# Fitting a minibinder to a ferric uptake regulation protein

The surface covered in this exercise is a largely helical face of the ferric uptake regulation protein from Actinomycetota, with charged and polar side chains beside a patch of leucines. The 81-residue minibinder lies against it with its second and third helices. All structures and effects on binding are computed, and none has been tested experimentally.

Target: MAETWQQELRAKGYRVTPQRQLVLEAVTNLEHATPEEICTEVQRTAQGVNISTIYRTLELLEELGLVKHAHLGHGPPNYHLAIEAEHIHLVCRGCGRAEDADPAAAAGLADALRERSGFETDVHHLTVYGRCKACQGA

Starting binder: DRAYEIVERFKEAFEQAVRENPHSNQEIVTAFLRVFDAFADELEAEGIDEDEIDELFIFFLRILLRFLRRNQRRRLARRRQ

A model of the two together, with the target as the first chain:
Amino acid sequence: MAETWQQELRAKGYRVTPQRQLVLEAVTNLEHATPEEICTEVQRTAQGVNISTIYRTLELLEELGLVKHAHLGHGPPNYHLAIEAEHIHLVCRGCGRAEDADPAAAAGLADALRERSGFETDVHHLTVYGRCKACQGA
Amino acid sequence: DRAYEIVERFKEAFEQAVRENPHSNQEIVTAFLRVFDAFADELEAEGIDEDEIDELFIFFLRILLRFLRRNQRRRLARRRQ
């Protein structure tokens, strides 16, 4: 039973190696994702991989500096490649979903804060809370 | 010895693959995984066990990180021109 997922990988033309490759691939392709989303993606290829393996692998990748996490509200953290361009995180207080926005979207805000308060805004570590379009109609 | 040869073979193959596919972090990671997968199959055929191959994967992740950082610096330098 412990090696069933390895046999499935081999049958699909993948080598019999470790879930770590699949986790890194999932993080890269999803751009940012919770451990549960990563687990679901990995399980499409290796059904026997469980959530605890995902957490341990993400800890390793983060220790090595390949991924980072961000808390985008009250749910579990989102993981992304550490060297991806930093984004503004838009967190919906209605549904709890997070979206990425280009730091350029905050340029006007950063300029205004500089002019009015002398404040230098770190647009690469900015989280904005609000309501997404779907929640605005509710 | 054998460890040195293994490391140099991987570096050569990865550097060649990245040269062909120069530009996004996702493309670099995809190239890394593809090259490593082929390299690992070769090692398995030579009798190197899965635990050793897994340790090599972890070791080569540092090579990947170095390339991603270099690529980011090049991208930032081009934006300033």

Each round makes substitutions in the template, meaning the best design so far, and is judged against it.

## Round 1: Q26K

Should Q26K be considered a downgrade from the template? No, it is a predicted upgrade.

Binder Gln26, on helix 2, rests on target Thr28 and hydrogen-bonds to its backbone. Lysine keeps the packing and trades the hydrogen bond for a salt bridge with target Glu31. Its long, positively tipped chain plausibly suits a spot with an acid nearby. Q26K enters the template.

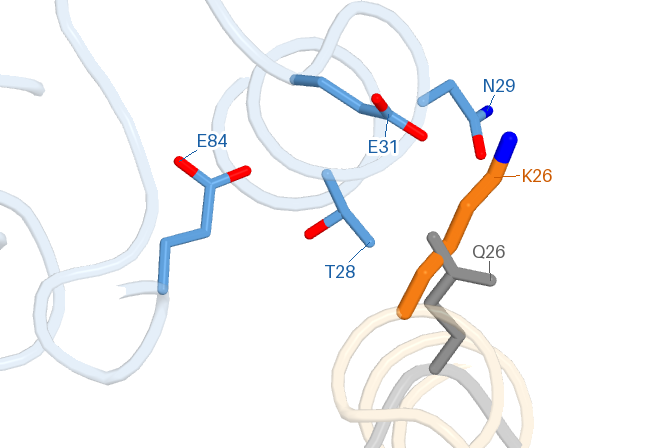
Q26K beside target Thr28, Asn29, Glu31 and Glu84, with the old side chain gray, the new one orange and target residues blue. Here and below, any dashes link polar atoms that lie close in one sampled model; some don't hold up in repeat predictions, and the text doesn't count them.

## Round 2: I58M + L64I

Does I58M + L64I damage predicted binding? It does, and the template stays.

On helix 3, Met58 keeps isoleucine's contact with target Arg20 and adds target Leu60. Binder Leu64, however, leans on target Leu66, while Ile64 finds no lasting partner. Branching nearer the backbone may cost it the necessary reach, though neither substitution is tested alone.

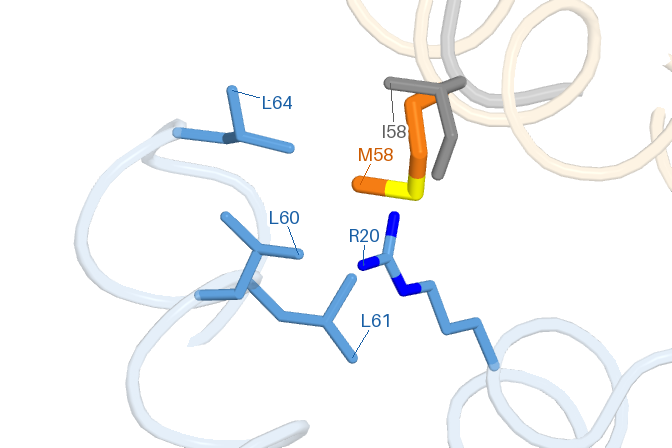
I58M with target Arg20, Leu60, Leu61 and Leu64.

## Round 3: L68Q

What would you expect from L68Q? Expect weaker binding, so the template keeps leucine.

Binder Leu68, on helix 3, sits against target Ile83. Glutamine leaves that partner and only grazes target Leu66. In this template, a polar amide seems a poor replacement for a hydrophobic contact.

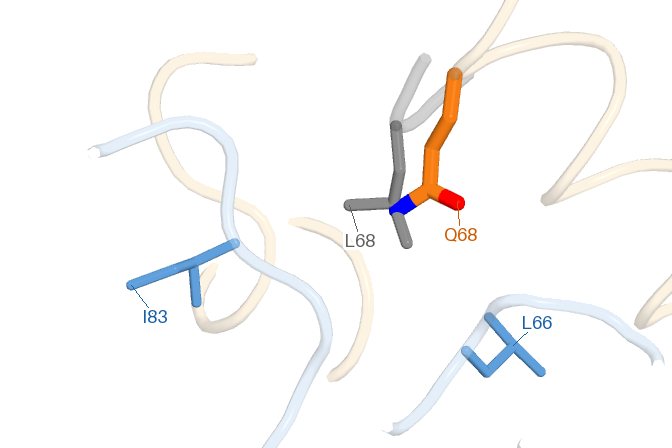
L68Q with target Leu66 and Ile83.

## Round 4: L61F + L68F

Is L61F + L68F a step down? Yes, the prediction is a downgrade, and the pair is dropped.

Binder Leu61 touches target Leu64 and Leu66, whereas Phe61 reaches Leu24, Leu66 and Leu81. Phe68 stays on target Ile83. Meanwhile, binder Val29 and Leu33 lose target Leu24, and binder Phe36 loses target Gln21. The bulkier rings may fit at the expense of helix 2.

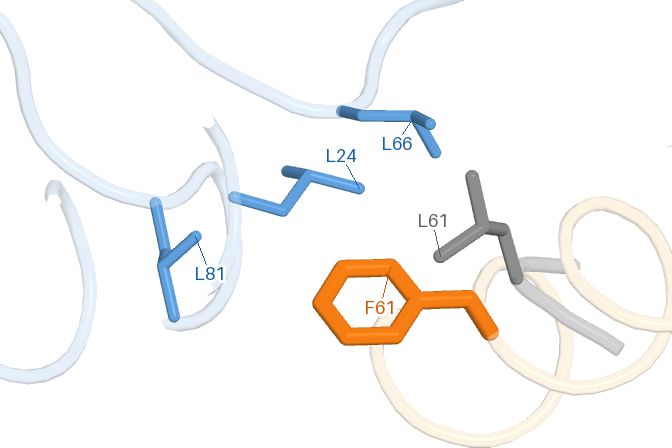
L61F with target Leu24, Leu66 and Leu81, the old binder superimposed on the new pose.

## Round 5: V29T + L65R + R69E

Assess whether V29T + L65R + R69E harms binding. It doesn't; predicted binding is stable, which leaves the template in place.

On helix 2, Thr29 keeps valine's contacts with target Leu24 and Thr28 but lets go of Leu81. On helix 3, Arg65 retains target Gly65 but not Leu66, and Glu69 settles against target Ile83, which Arg69 only brushed. These small gains and losses may cancel.

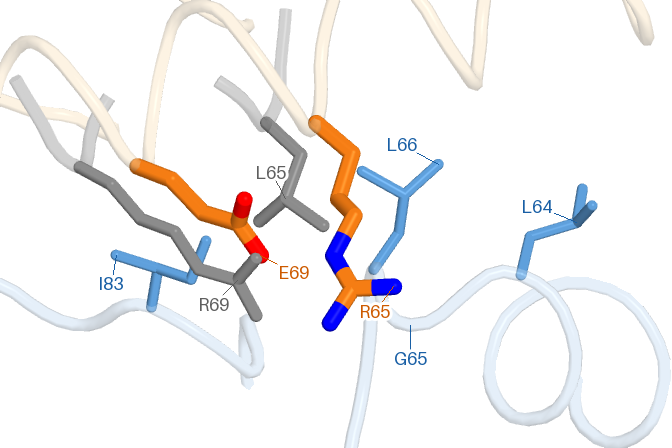
L65R and R69E with target Leu64, Gly65, Leu66 and Ile83.

## Round 6: F36H

What is likely to follow from F36H? Weaker binding is expected, so Phe36 remains.

This helix 2 ring lies on target Gln21. Histidine keeps the contact and adds a hydrogen bond, but binder Val29, Leu33 and Asp37 lose their links to target Leu81, Leu24 and Arg15, respectively. The larger, less polar ring probably supports the surrounding packing better.

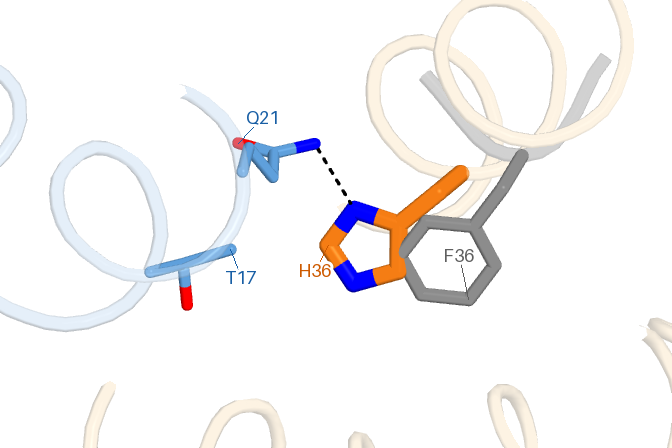
F36H with target Thr17 and Gln21.

## Round 7: E50Q + L65R

Should we count E50Q + L65R as a downgrade? No, it is modeled as a lateral move and is not adopted.

On helix 3, Glu50 forms a salt bridge with target Arg10, while neutral Gln50 merely skims target Pro18. Arg65 covers target Gly65 and Leu66 as leucine does, presumably with its hydrocarbon stem. Binder Asp54 loses its bridge to target Arg20, and binder Gln72 gains a hydrogen bond to target Glu86.

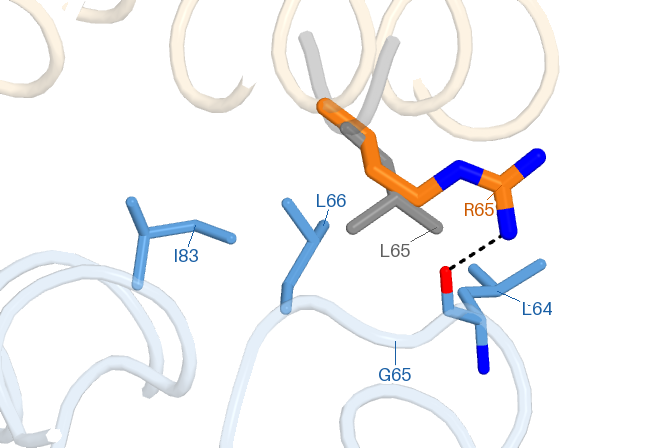
L65R with target Leu64, Gly65, Leu66 and Ile83.

## Round 8: A40L + L68Y + R69M

Does A40L + L68Y + R69M hurt? It does; computed binding suffers, and the template stands.

On helix 2, Leu40 adds target Pro18 to alanine's contact with Arg15. Tyr68 leaves target Ile83 to lie on Leu66 and hydrogen-bond to its backbone, while Met69 has no consistent partner. Losing Ile83 echoes round 3, but the blame cannot be assigned to one substitution.

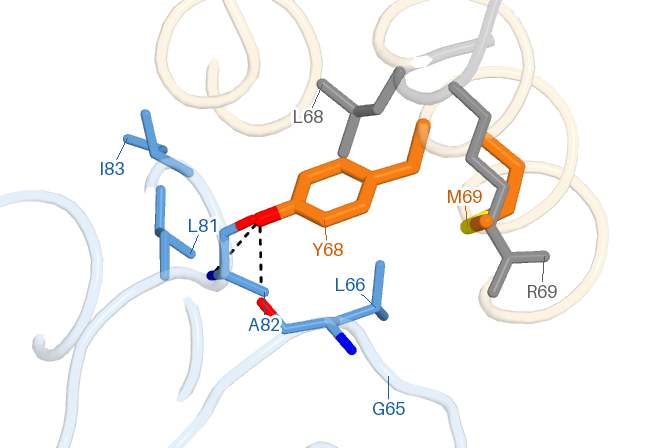
L68Y and R69M with target Gly65, Leu66, Leu81, Ala82 and Ile83.

## Round 9: F57I

What would you expect if F57I were applied? Expect much weaker binding; the template keeps Phe57.

This helix 3 ring lies across target Arg20 and Gln21. With isoleucine, the binder cannot be placed reliably, so there are no new contacts to interpret. A flat ring suits the long stems of arginine and glutamine, and hydrophobicity alone appears insufficient.

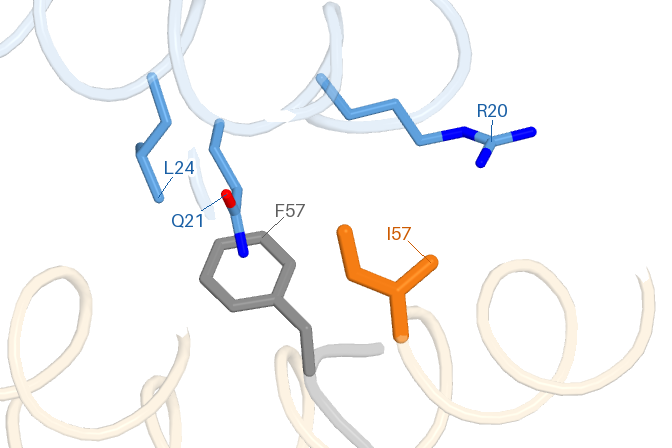
F57I with target Arg20, Gln21 and Leu24.

## Round 10: D41K

Is D41K a downgrade? No, predicted binding is essentially level, and Asp41 stays.

This helix 2 aspartate pairs with target Arg15. Lysine reverses the charge yet still rests against the arginine, and binder Glu44 takes over the salt bridge. The neighboring acid may be what makes the reversal tolerable.

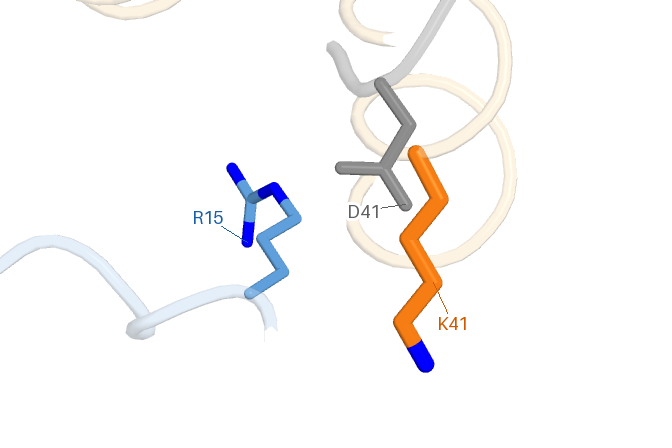
D41K with target Arg15.

## Round 11: E20Q + A38R + Q72H

Assess whether E20Q + A38R + Q72H weakens binding. It doesn't; modeled binding holds steady, and the template is unchanged.

Binder positions 20, on helix 1, and 38, on helix 2, have no persistent target contact before or after. On helix 3, Gln72 rests on target Ile83, whereas histidine only brushes Ile83 and Glu86. Binder Lys26 also loses its salt bridge, so the contacts do not fully explain the tie.

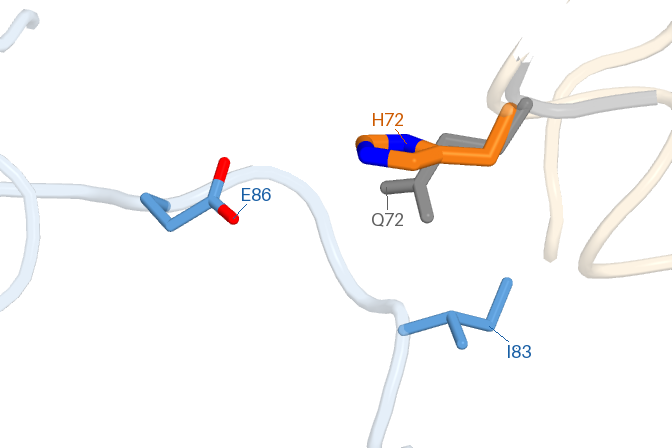
Q72H with target Ile83 and Glu86, the old binder superimposed on the new pose.

## Round 12: N25V + A40T + L65I

What should N25V + A40T + L65I do? Expect roughly unchanged binding, with nothing carried forward.

On helix 2, Val25 keeps asparagine's packing on target Ile83 without its backbone hydrogen bond. Thr40 gives up target Arg15 and just grazes Gln21. Ile65 exchanges target Gly65 for Leu64 while holding Leu66. The hydrogen bond from Asn25 appears dispensable in this combination.

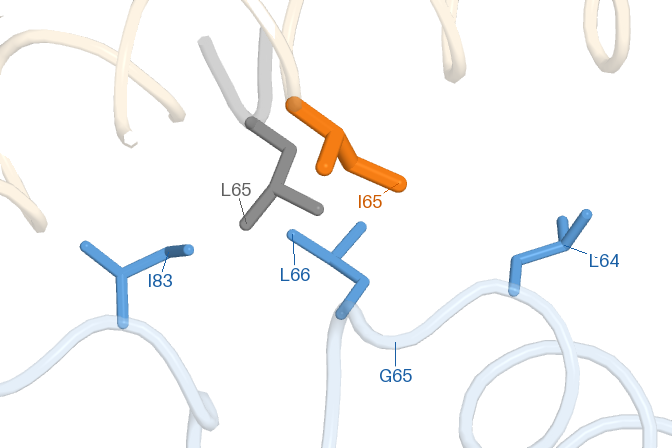
L65I with target Leu64, Gly65, Leu66 and Ile83.

## Round 13: N25A + T30Q + Q72L

Would N25A + T30Q + Q72L be a downgrade? No, it is computed to be an upgrade.

Ala25 and Leu72 both keep contact with target Ile83, replacing polar amides with nonpolar groups, though position 25 loses its hydrogen bond. On helix 2, Thr30 scarcely reaches target Thr28 and Asn29, but the longer Gln30 hydrogen-bonds to Asn29. Either the more hydrophobic surroundings of Ile83 or the new bond could contribute. All three substitutions join the template.

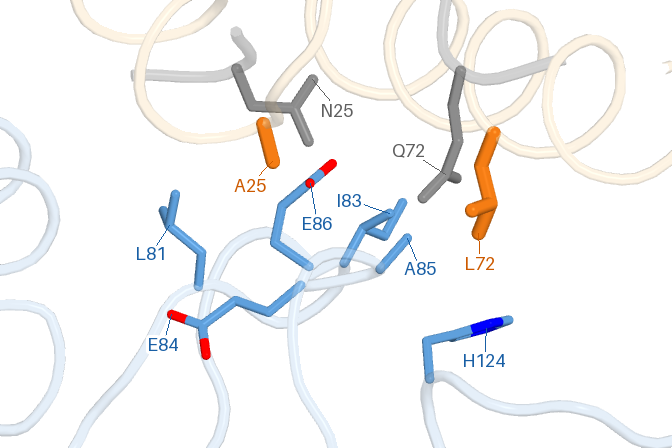
Q72L and N25A with target Leu81, Ile83, Glu84, Ala85, Glu86 and His124.

## Round 14: A40W + D41W + L76E

Does A40W + D41W + L76E impair binding? It does in the prediction, and the set is discarded.

Binder Ala40 touches target Arg15, and Asp41 now only skims it. Trp40 instead meets target Val16 and Pro18, Trp41 meets Arg10, and the binder shifts. Position 76, on helix 3, has no stable target contact either way. Adjacent tryptophans may be too bulky for the previous fit.

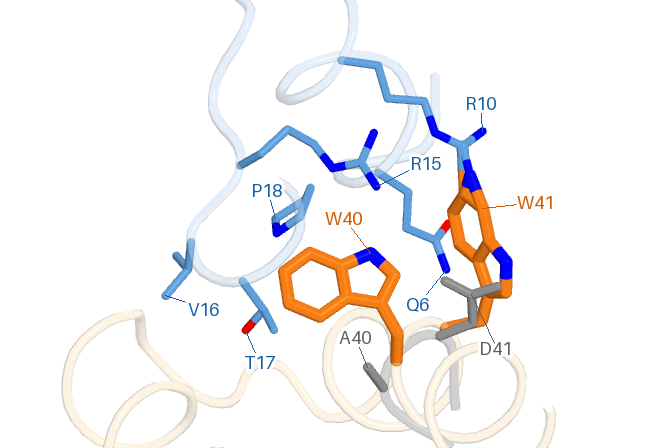
A40W and D41W with target Gln6, Arg10, Arg15, Val16, Thr17 and Pro18, the old binder superimposed on the new pose.

## Round 15: L33K + D37H + F57D

What would you anticipate from L33K + D37H + F57D? Expect weaker binding, leaving the template as it is.

On helix 2, Lys33 swaps leucine's packing on target Leu24 and Glu25 for a salt bridge with Glu25. His37 trades aspartate's bridge to target Arg15 for a hydrogen bond to Thr17. Asp57 pairs with target Arg20 and hydrogen-bonds to Gln21. The binder moves, and its Lys26 loses target Glu31. The new polar links apparently fail to repay the lost packing, including that of the Phe57 ring.

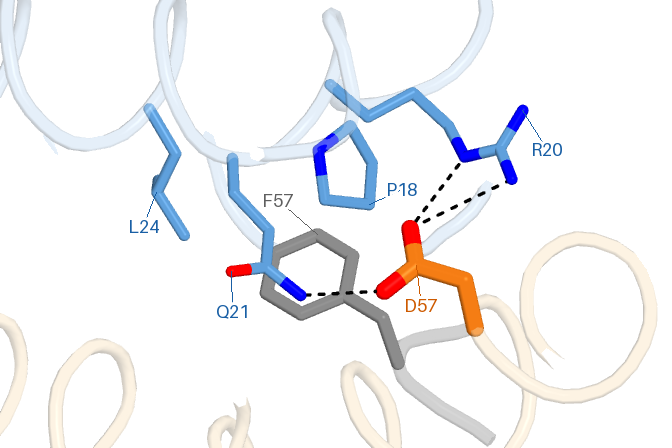
F57D with target Pro18, Arg20, Gln21 and Leu24.

## Round 16: D37S + A40Y

Should D37S + A40Y be rated a downgrade? No, the prediction is an upgrade.

Binder Asp37 and Ala40 both engage target Arg15. After the change the binder shifts: Ser37 touches target Trp5, and Tyr40 spreads over Lys12, Thr17 and Pro18. Binder Glu44 picks up Arg15, while Lys26 loses target Glu31.

Leucine and tryptophan at position 40 appeared in designs predicted to be worse, so size alone is an unlikely explanation. Tyrosine may work together with the small serine one turn away. Both enter the template.

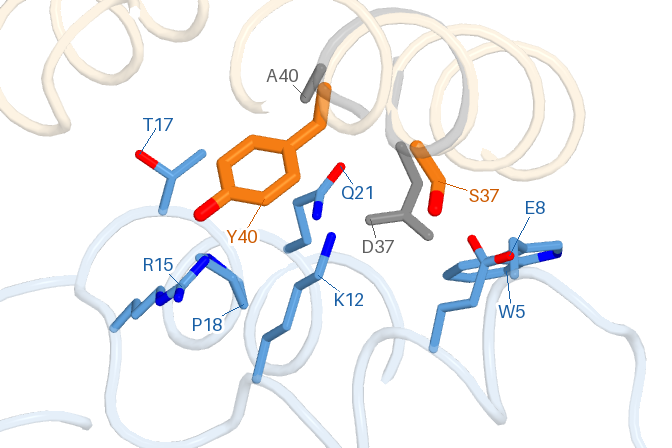
A40Y and D37S with target Trp5, Glu8, Lys12, Arg15, Thr17, Pro18 and Gln21, the old binder superimposed on the new pose.

## Round 17: V29T + E44S + E50N

Assess whether V29T + E44S + E50N damages binding. It does; predicted binding falls sharply, and the template is kept.

Thr29 again loses target Leu81. On helix 2, Ser44 forfeits glutamate's salt bridges with target Lys12 and Arg15. Position 50 makes only glancing contacts as either residue. Binder Phe36, Tyr40 and Ile53 all lose target Thr17. Since V29T and a neutral residue at 50 were tolerated in earlier combinations, E44S is the leading suspect, although it is not isolated.

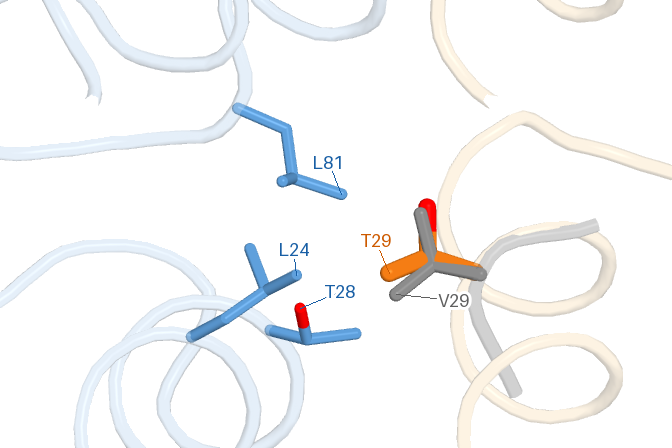
V29T with target Leu24, Thr28 and Leu81.

## Round 18: V29T + L65R + L68Q

What would you expect of V29T + L65R + L68Q? Expect about the same binding, so the template stays.

Thr29 releases target Leu81, and Gln68 keeps only a faint touch on target Leu66 and Ile83. Arg65 preserves leucine's packing and adds a hydrogen bond to the backbone of target Leu64, while binder Lys26 regains target Glu31. These gains, or Leu72 now covering Ile83, may offset the cost L68Q carried in round 3. The tie also supports the view that V29T did not drive the loss in round 17.

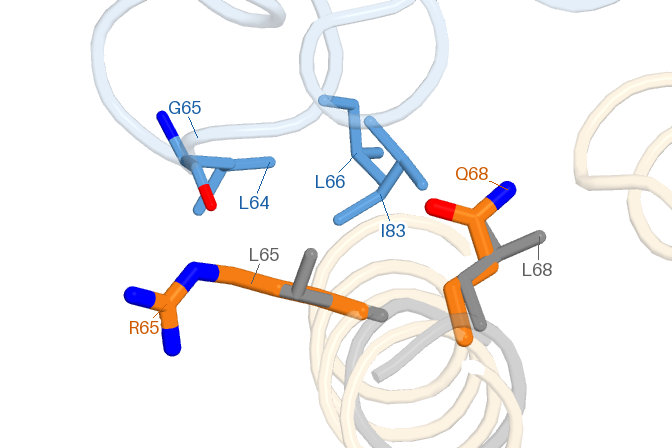
L65R and L68Q with target Leu64, Gly65, Leu66 and Ile83.

## What the target asks of a binder

The best design comes from round 16 and carries N25A + Q26K + T30Q + D37S + A40Y + Q72L. It is predicted to bind far better than the starting binder, with a confidently modeled interface.

Final binder: DRAYEIVERFKEAFEQAVRENPHSAKEIVQAFLRVFSAFYDELEAEGIDEDEIDELFIFFLRILLRFLRRNLRRRLARRRQ

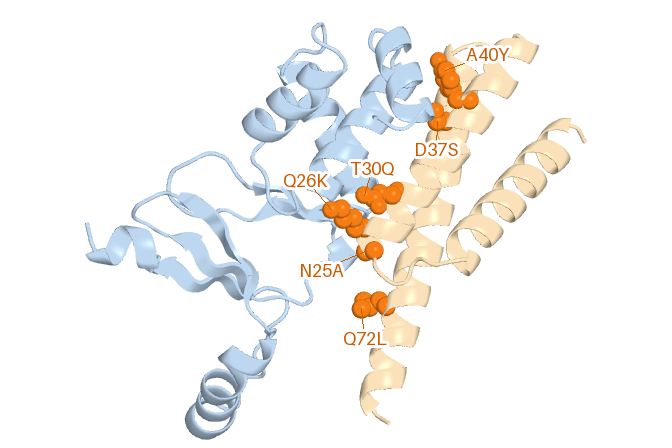
The whole final complex, with the target pale blue, the binder pale orange and side chains that differ from the start as orange spheres.

At the center, the predictions favor phenylalanine at binder positions 36 and 57, against target Thr17 and Gln21 and, for Phe57, Arg20. Beside them, they favor Tyr40 together with a small Ser37. An acid at binder position 44 appears important for target Lys12 and Arg15, and Asp54 supplies another for target Arg20.

Along the hydrophobic patch, the predictions favor aliphatic side chains: binder Val29 on target Leu24 and Leu81, binder Leu61 and Leu64 on target Leu66, and binder Leu68 and Leu72 on target Ile83. Near target Thr28 and Asn29, they favor the long polar chains of Lys26 and Gln30, although the lysine's salt bridge does not persist in the final model. Binder positions 41 and 65 are more forgiving and tolerated a positive charge.

The predictions argue against replacing the central phenylalanines, removing the charge at binder position 44, or introducing large rings in pairs at 61 and 68 or at 40 and 41. They also caution against giving up established packing simply to gain a hydrogen bond or salt bridge.